# Redesigning an antibody Fv against a DUF6894 family protein

The target is a DUF6894 family protein from Phyllobacteriaceae, possibly a single domain of it.

Target sequence: MPRYFFHVAGECARTAANSDIELPDPNAAWSEAITTCGEMIKDLDGTLPIGTDWKMEVADDDGPIFVISVRSARLR

Starting antibody Fv: VH: EVKLVESGEGLVKPGGSLKLSCAASGFTFSDYKMSWVRQTPEKRLDWVAYITRGVGLAYYADTVKGRFTISRDNARNTLYLQMSSLKSEDTAMYYCTRVEKLGRTFIFDVWGTGTTVTVSS VL: DIVMTQSQKFMSTSVGDRVSVTCKASQNILSKLAWYQQKSGQSPKVVIYSASSRYSGVPDRFTGSGSGTDFTLTISNVQSEDLAEYFCHQSLEFPWTFGGGTKLEIK

This is the structural model for those sequences.
């Protein structure tokens, strides 16, 4: 199975780990990225700071494939 | 029986490296968040690192960030802690823990028996 | 970092008594607090989660209370097997932090 690399970068308190995992195809890697991002936000129980800007990059041996960005901003 | 067993104890000099392992059994390892917690000789508990299920994203205590790496091998039901640039204040009993979110708290619901790391000159 | 303070390091009590262990957070942690019990020679075990909910198998004599910054673990009708060190722990934000512990002595 192809190997995919997940990297999250952003706020200092949210240092990403590298994860390499074998998944069948890019659709499986995308689904895993979505699920992981959703779980991270849910697990904060509303404590995500306003002004947050972090992202999850998914790559294979050929380089980056996907990115999910999480941003929040105060508009007033 | 749900069980966590740590290994990799050692005596190392400052600046040295050591890798801890934790064998998990009695539960579907890949479904659970995991963590390392250490207890100093003064009996203080310090959270060290946490890793999510799925892709295994990690979070670190400030005192170990950049020096320690938590990782997991779901096929082998094993959690790891790679420690480098070890300092005397890293001397502790290291516990492998299973993390569960109950209500609105993260708890360490299963603990291993611990493995000792001693860093001294 | 959120500092968790257990101001009493050591407490003595008698079987049958009621004892309260306190924990103070340096900032509001809502109810994101757990209590752990550690008996000599053993790994810690969770007894209370979400400030006031008993973990499975924990006797009714253990109760947790408080929210925000001030938390209390109360043990009613203390038994000899309650001899242990008790730690509070916050999981509001990283780094997760423990209190310094309170050692309960049964006389």
């Amino acid at each position: 199975m192809p190997r995919y690399f997940f990297h999250v970068a952003g706020e200092c308190a949210r240092t990403a780990a590298n994860s390499d995992i074998e998944l069948p195809d890019p659709n499986a890697a995308w689904s895993e990225a979505i699920t992981t991002c959703g779980e991270m936000i849910k697990d904060l129980d509303g404590t995500l700071p306003i002004g947050t800007d972090w992202k999850m990059e998914v790559a294979d041996d050929d380089g980056p494939i996907f990115v999910i960005s999480v941003r929040s901003a105060r508009l007033r | 029986e749900v069980k966590l067993v740590e290994s990799g104890e050692g005596l190392v000099k400052p600046g040295g490296s050591l890798k801890l392992s934790c064998a998990a059994s009695g539960f579907t390892f890949s479904d659970y968040k995991m963590s390392w917690v250490r207890q100093t000789p003064e009996k203080r508990l310090d959270w060290v690192a946490y890793i999510t299920r799925g892709v295994g994203l990690a979070y670190y205590a400030d005192t170990v960030k950049g020096r320690f790496t938590i990782s997991r091998d779901n096929a082998r039901n094993t959690l790891y802690l790679q420690m480098s640039s070890l300092k005397s204040e890293d001397t502790a009993m290291y516990y492998c823990t299973r993390v569960e979110k109950l209500g609105r708290t993260f708890i360490f619901d299963v603990w291993g028996t611990g493995t000792t790391v001693t860093v001294s000159s | 970092d959120i500092v968790m303070t257990q101001s009493q390091k050591f407490m003595s009590t008698s079987v049958g008594d009621r004892v309260s262990v306190t924990c103070k957070a340096s900032q509001n942690i809502l109810s994101k607090l757990a209590w752990y019990q550690q008996k000599s020679g053993q790994s810690p075990k969770v007894v209370i989660y979400s400030a006031s909910s008993r973990y499975s198998g924990v006797p009714d004599r253990f109760t947790g209370s408080g929210s925000g910054t001030d938390f209390t673990l109360t043990i009613s009708n203390v038994q000899s097997e309650d001899l242990a060190e008790y730690f509070c722990h916050q999981s509001l934000e990283f780094p997760w932090t423990f209190g310094g512990g309170t050692k309960l002595e049964i006389k």

The target site spans helical residues (R14, T15, E32, A33, T36, E39, M40, K42, D43), strand residues (F6, V8, S19, I21, M56) and loops (A16 to N18, D45, T47). Numbering runs sequentially along each chain rather than following an antibody scheme. All structures and outcomes here are computed, not measured.

The starting design, which has no reliable pose, is the first running best.

## Round 1: heavy-chain K33R

Is K33R expected to increase affinity? Yes, an increase is expected. The complex now settles into a pose, with R33 in CDR-H1 forming salt bridges to target E39 and D43. Arginine's broad charged tip probably spans two acids better than lysine's. The swap is kept.

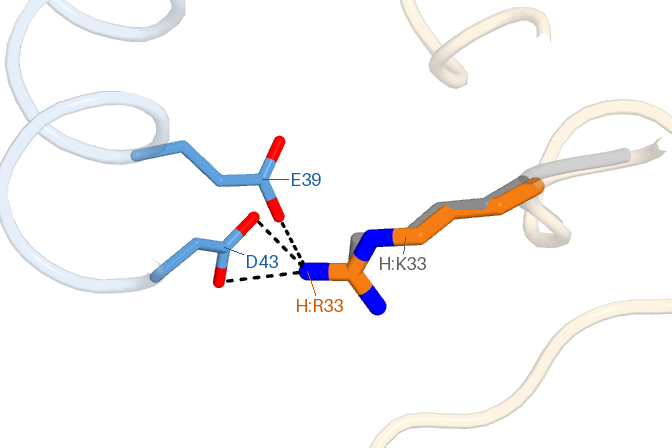
Heavy-chain K33R beside target E39 and D43, with the old side chain gray, the new one orange and target residues blue. In every panel, a dashed line is a polar contact in that particular model; the text counts only contacts that most of the models share.

## Round 2: heavy-chain T52R

Does T52R improve predicted binding over the running best? Yes, greatly. T52 in CDR-H2 has no steady contact, whereas R52 pairs with target E39 and D43 and rests on M40. Heavy-chain R33 also nestles against E39, while L57 leaves M40. In this background, a second arginine seems to secure the acidic helix. The swap is kept.

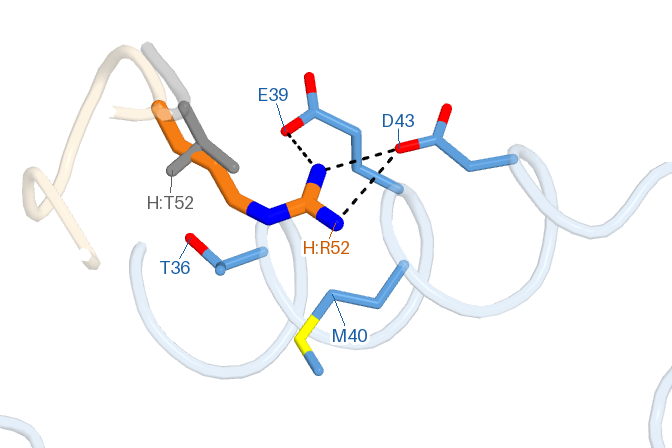
Heavy-chain T52R with target T36, E39, M40 and D43.

## Round 3: heavy-chain G56D and L57S

Is this variant a predicted downgrade? Yes, a severe one. In CDR-H2, G56 had a backbone hydrogen bond to target S19, and L57 lay against V8 and T36. Now no reliable pose emerges. Crowding at 56 or lost nonpolar bulk at 57 could be responsible.

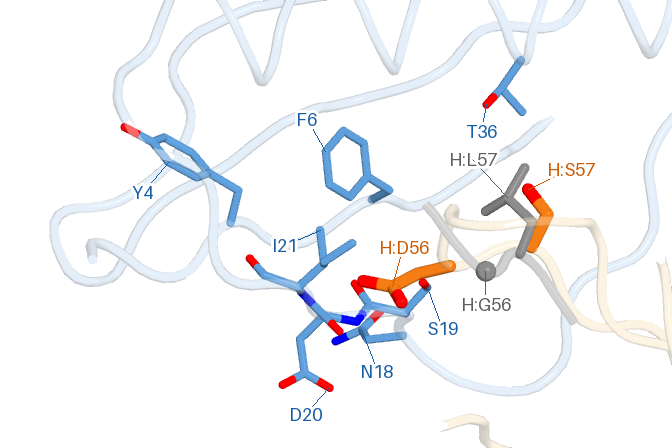
Heavy-chain G56D and L57S laid onto the earlier pose, near target F6, S19, I21 and T36.

## Round 4: heavy-chain G54K

Does G54K weaken or strengthen the modelled association? It does neither. G54 in CDR-H2 only grazes target I21 and E32. Lysine leans on E32 without forming a salt bridge, which may be why it adds little. Glycine stays.

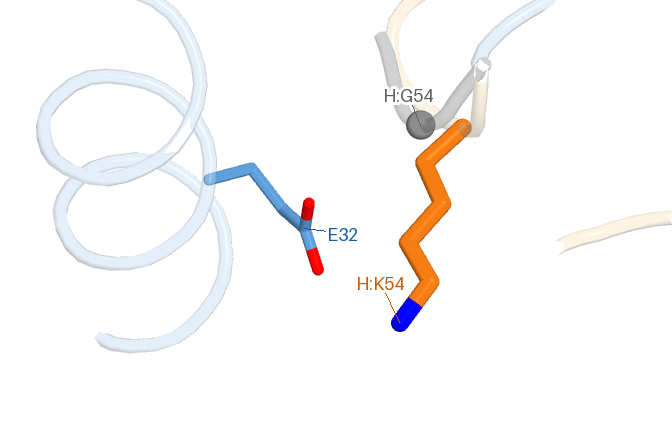
Heavy-chain G54K with target E32.

## Round 5: heavy-chain R52I

Is the R52I variant a weaker or stronger partner? Much weaker, the prediction says. Arginine's links to target E39, D43 and M40 give way to an uncertain pose. A branched, nonpolar side chain probably sits poorly beside these acids.

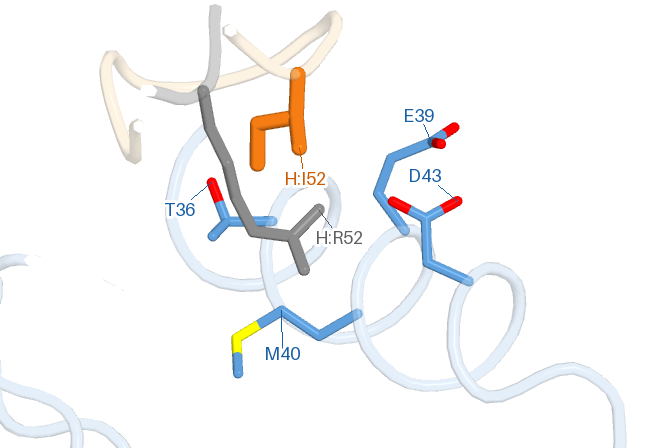
Heavy-chain R52I with target T36, E39, M40 and D43.

## Round 6: heavy-chain R52H and F106L

Do these swaps make a better binder? No, a worse one is predicted. H52 touches target T36 and hydrogen-bonds to E39, but arginine's salt bridges are gone. In CDR-H3, L106 scarcely reaches target D43, which phenylalanine covered. Heavy-chain K101 and light-chain K32 gain hydrogen bonds to the target backbone, apparently too little compensation. Either swap could cause the decline.

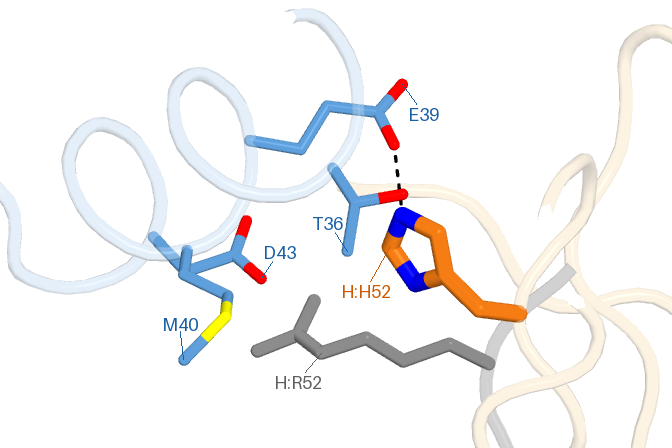
Heavy-chain R52H with target T36, E39, M40 and D43.

## Round 7: heavy-chain S30K and A58K

Is this pair expected to increase affinity? Yes, a gain is expected. Position 30 in CDR-H1 has no steady contact before or after. In CDR-H2, A58 only brushes target R14, T15 and A16, while K58 makes a backbone-to-backbone hydrogen bond with A17. Better loop placement or added positive charge near an acidic target may help, but the credit cannot be divided. Both swaps are kept.

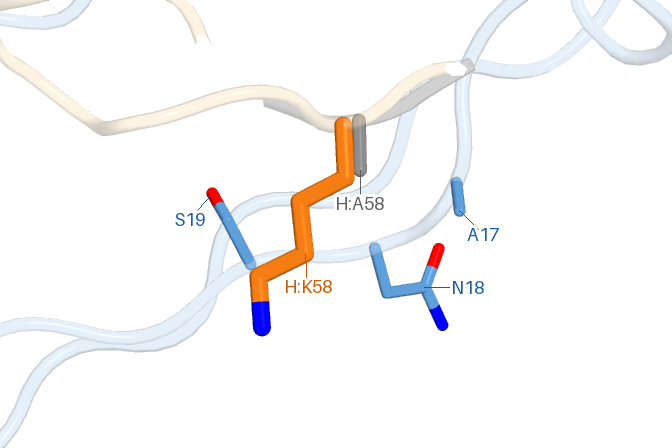
Heavy-chain A58K with target A17, N18 and S19.

## Round 8: heavy-chain V55R and K58I

Does this version improve predicted binding? No, it declines sharply. V55 in CDR-H2 fits against target F6, E32 and T36. Arginine keeps the backbone bond to S19, pairs with E32 and touches I21, but gives up F6 and T36. I58 still bonds to target A17, while heavy-chain R52 loses its bridge to E39. Either swap may disturb the loop's fit.

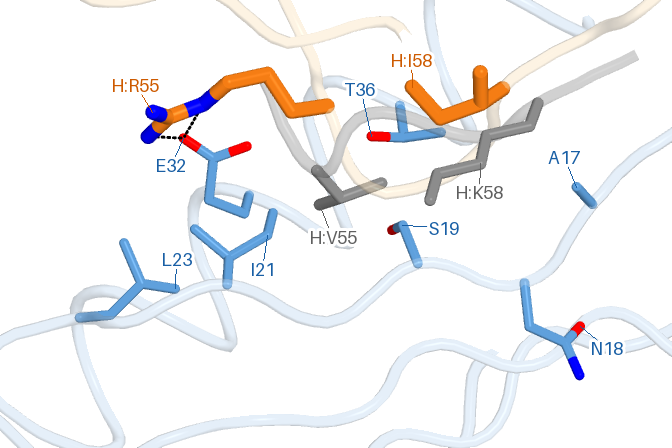
Heavy-chain V55R and K58I with target A17, S19, I21, E32 and T36.

## Round 9: heavy-chain K101N

Should K101N count as a predicted downgrade? Yes, a large one. K101 in CDR-H3 lies along target D43 and forms a salt bridge with D45. Shorter, neutral asparagine hardly reaches D43. Heavy-chain R104 takes up a bridge to D45, yet lysine's reach and charge seem hard to replace.

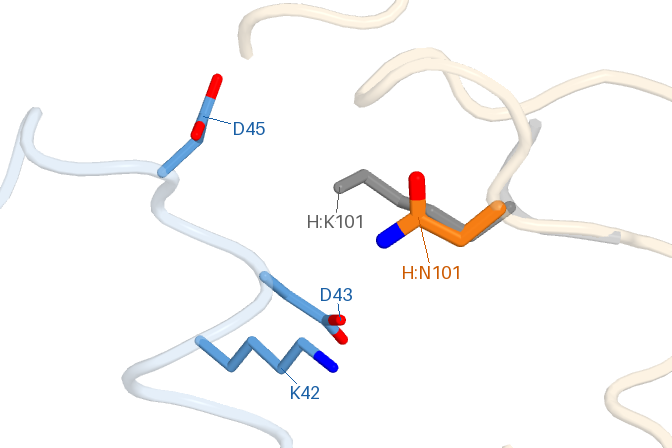
Heavy-chain K101N with target K42, D43 and D45.

## Round 10: heavy-chain L57E and light-chain F94S

Does this pair weaken or strengthen the modelled association? It weakens it greatly. L57 sits against target V8, T36 and M40, a largely nonpolar patch that glutamate only skims. In CDR-L3, serine loses phenylalanine's contact with target T15. Both swaps remove hydrophobic packing, so either may be costly.

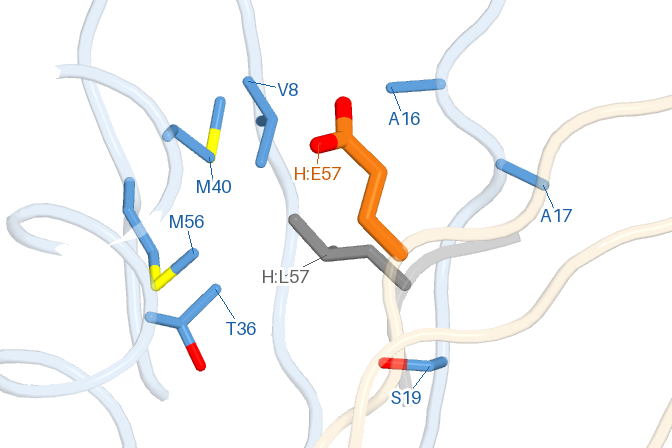
Heavy-chain L57E with target V8, A16, T36 and M40.

## Round 11: light-chain K32D

Is the K32D variant a weaker or stronger partner? Far weaker, by prediction. K32 in CDR-L1 forms a salt bridge with target D45, and with aspartate no dependable pose remains. Turning attraction into repulsion is the likely cause.

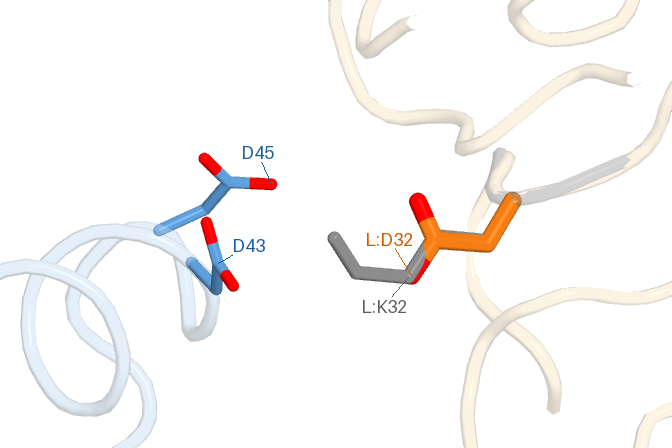
Light-chain K32D laid onto the earlier pose, with target D43 and D45.

## Round 12: heavy-chain G54R and V55N

Do these swaps make a better binder? No, a much worse one is predicted. Where glycine made little contact, R54 bridges to target E32 and E39 and hydrogen-bonds to T36. However, N55 loses valine's packing and its backbone bond to S19, and heavy-chain R33 lets go of E39. The new bridges appear to come at the expense of established contacts, though neither swap is isolated.

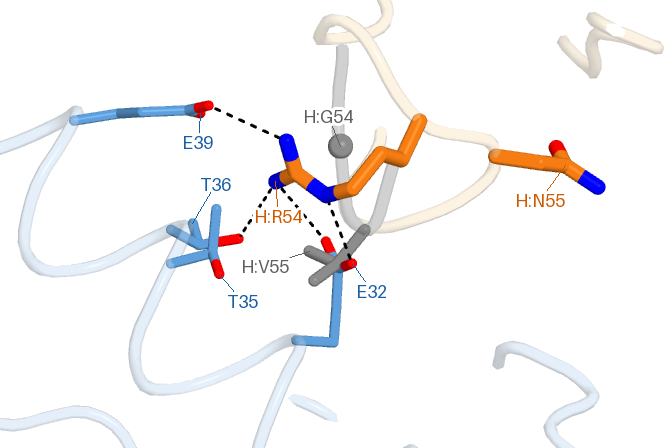
Heavy-chain G54R and V55N with target E32, T35, T36 and E39, the old binder laid onto the new pose.

## Round 13: heavy-chain L57I and K58A

Is this pair expected to increase affinity? No, a decrease is expected. I57 keeps target V8 but trades T36 and M40 for F6 and M56. A58 retains the backbone bond to target A17, so that bond does not require lysine. Heavy-chain Y59 loses target A16. Altered shape at 57 or lost charge at 58 could explain the drop.

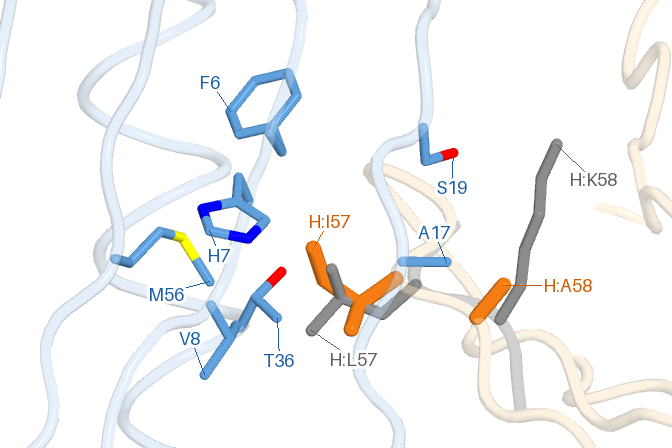
Heavy-chain L57I and K58A with target F6, V8, A17, T36 and M56.

## Round 14: heavy-chain G56S

Does G56S improve predicted binding? No, it declines. Glycine now only brushes target S19, and serine brushes S19 and I21. These contacts explain little; the loop may need glycine's small size or backbone freedom.

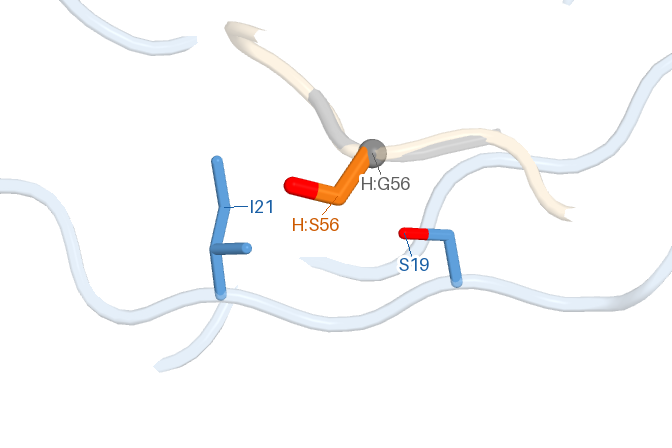
Heavy-chain G56S with target S19 and I21.

## Round 15: heavy-chain K58I

Is K58I alone a predicted downgrade? Yes, a steep one. Its backbone hydrogen bond moves from target A17 to A16. That shift cannot be the whole explanation, since round 8 keeps the A17 bond and also fares badly. Lost charge or branching near the backbone may matter, and this swap could account for that earlier decline.

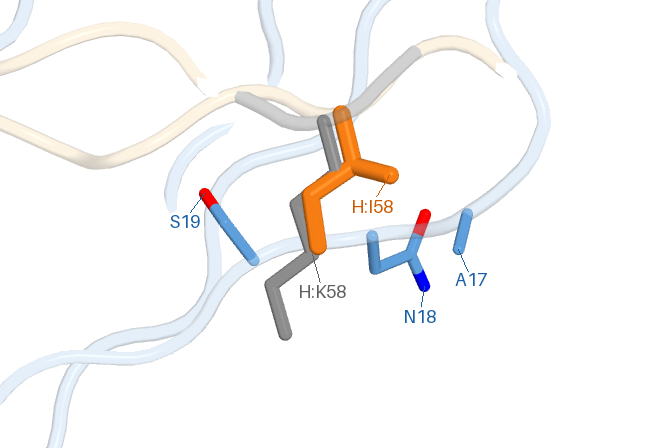
Heavy-chain K58I with target A17, N18 and S19.

## Round 16: heavy-chain R52L

Does R52L weaken or strengthen the modelled association? It weakens it. Leucine gives up target E39, D43 and M40 and only grazes T36. CDR-H2 also shifts, with K58 bonding to target N18 instead of A17. As with isoleucine, nonpolar bulk seems ill suited here.

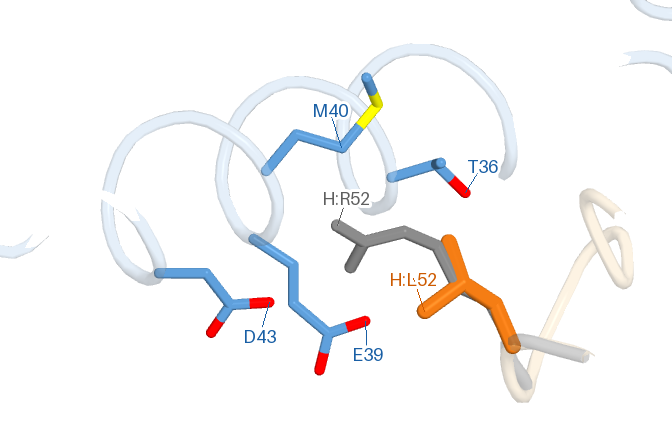
Heavy-chain R52L with target T36, E39, M40 and D43.

## Round 17: heavy-chain G56S and R104K

Is this variant a weaker or stronger partner? Weaker, the prediction suggests. S56 again adds only a faint contact with target I21, and position 104 in CDR-H3 skims target D45 with either residue. The decline resembles that of G56S alone, so R104K offers no evident rescue.

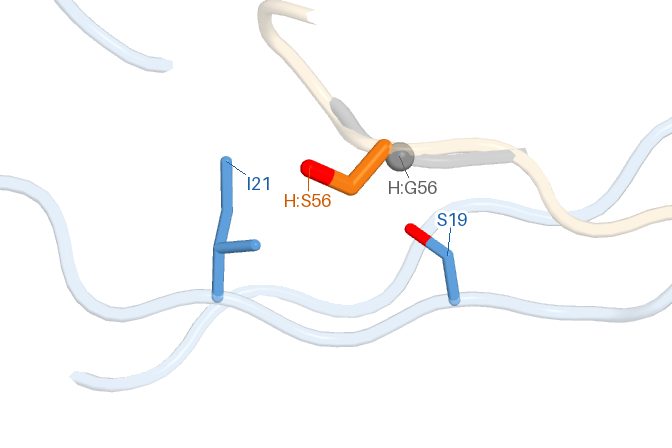
Heavy-chain G56S with target S19 and I21.

## Round 18: heavy-chain R52T

Does R52T make a better binder? No, it is predicted to be about the same. Threonine has no steady contact, so arginine's salt bridges and M40 packing vanish, while heavy-chain L57 and K58 engage target N18. The contacts do not explain the contrast with round 2. Perhaps the lysines added since then make arginine dispensable, and small, polar threonine is tolerated where larger neutral residues are not. R52 stays.

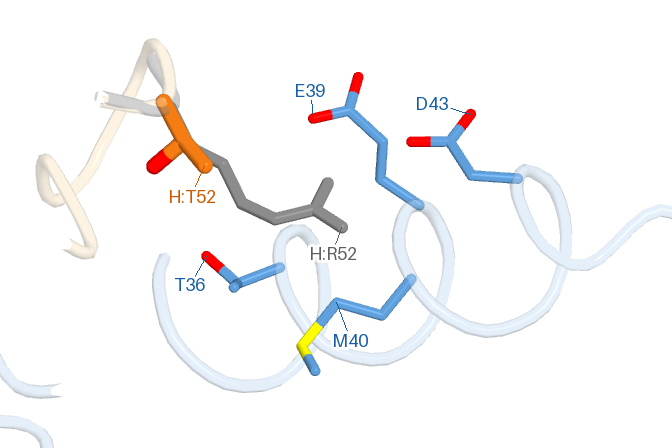
Heavy-chain R52T with target T36, E39, M40 and D43.

## The overall best design

The round 7 design finishes as the best, carrying heavy-chain S30K, K33R, T52R and A58K. It has a confidently modelled interface and is predicted to bind far better than the start.

Final sequence: VH: EVKLVESGEGLVKPGGSLKLSCAASGFTFKDYRMSWVRQTPEKRLDWVAYIRRGVGLKYYADTVKGRFTISRDNARNTLYLQMSSLKSEDTAMYYCTRVEKLGRTFIFDVWGTGTTVTVSS VL: DIVMTQSQKFMSTSVGDRVSVTCKASQNILSKLAWYQQKSGQSPKVVIYSASSRYSGVPDRFTGSGSGTDFTLTISNVQSEDLAEYFCHQSLEFPWTFGGGTKLEIK

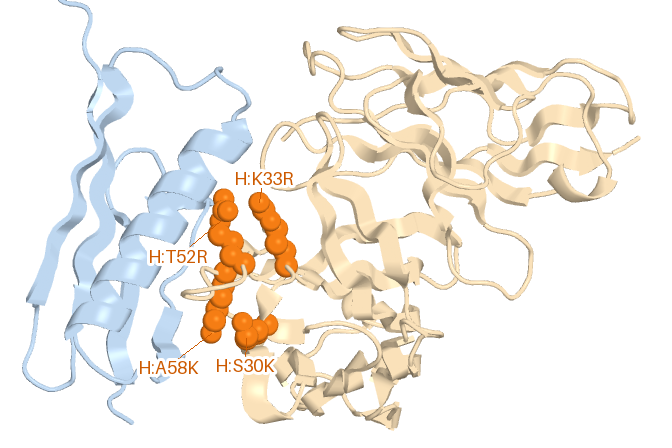
The whole final complex, with the target pale blue, the binder pale orange and the side chains that differ from the start as orange spheres.

## What this target wants

The predictions favor long, positive side chains facing target E39, D43 and D45. Heavy-chain R33 and R52 share E39 and D43, and R53 also pairs with E39. Heavy-chain K101 and light-chain K32 hold D45, with heavy-chain F106 against D43. Arginine at 52 helps greatly at first, although threonine matches it in the final background.

Beside these acids, the predictions favor compact nonpolar packing, with heavy-chain V55 on target F6, E32 and T36, and L57 on V8, T36 and M40. Both are tested only in paired swaps. Glycine is preferred at heavy-chain 56, and lysine at 58, whose backbone meets target A17. Heavy-chain Y59 and Y60 and light-chain F94 cover target T15 to A17 with aromatic rings.

The predictions argue against an acid at light-chain 32, a short neutral residue at heavy-chain 101, bulky nonpolar residues at 52, serine at 56 and isoleucine at 58. Extra positive charge is not enough by itself: at heavy-chain 54 and 55 it brings no predicted gain, and the variants that form new salt bridges there also lose established ones.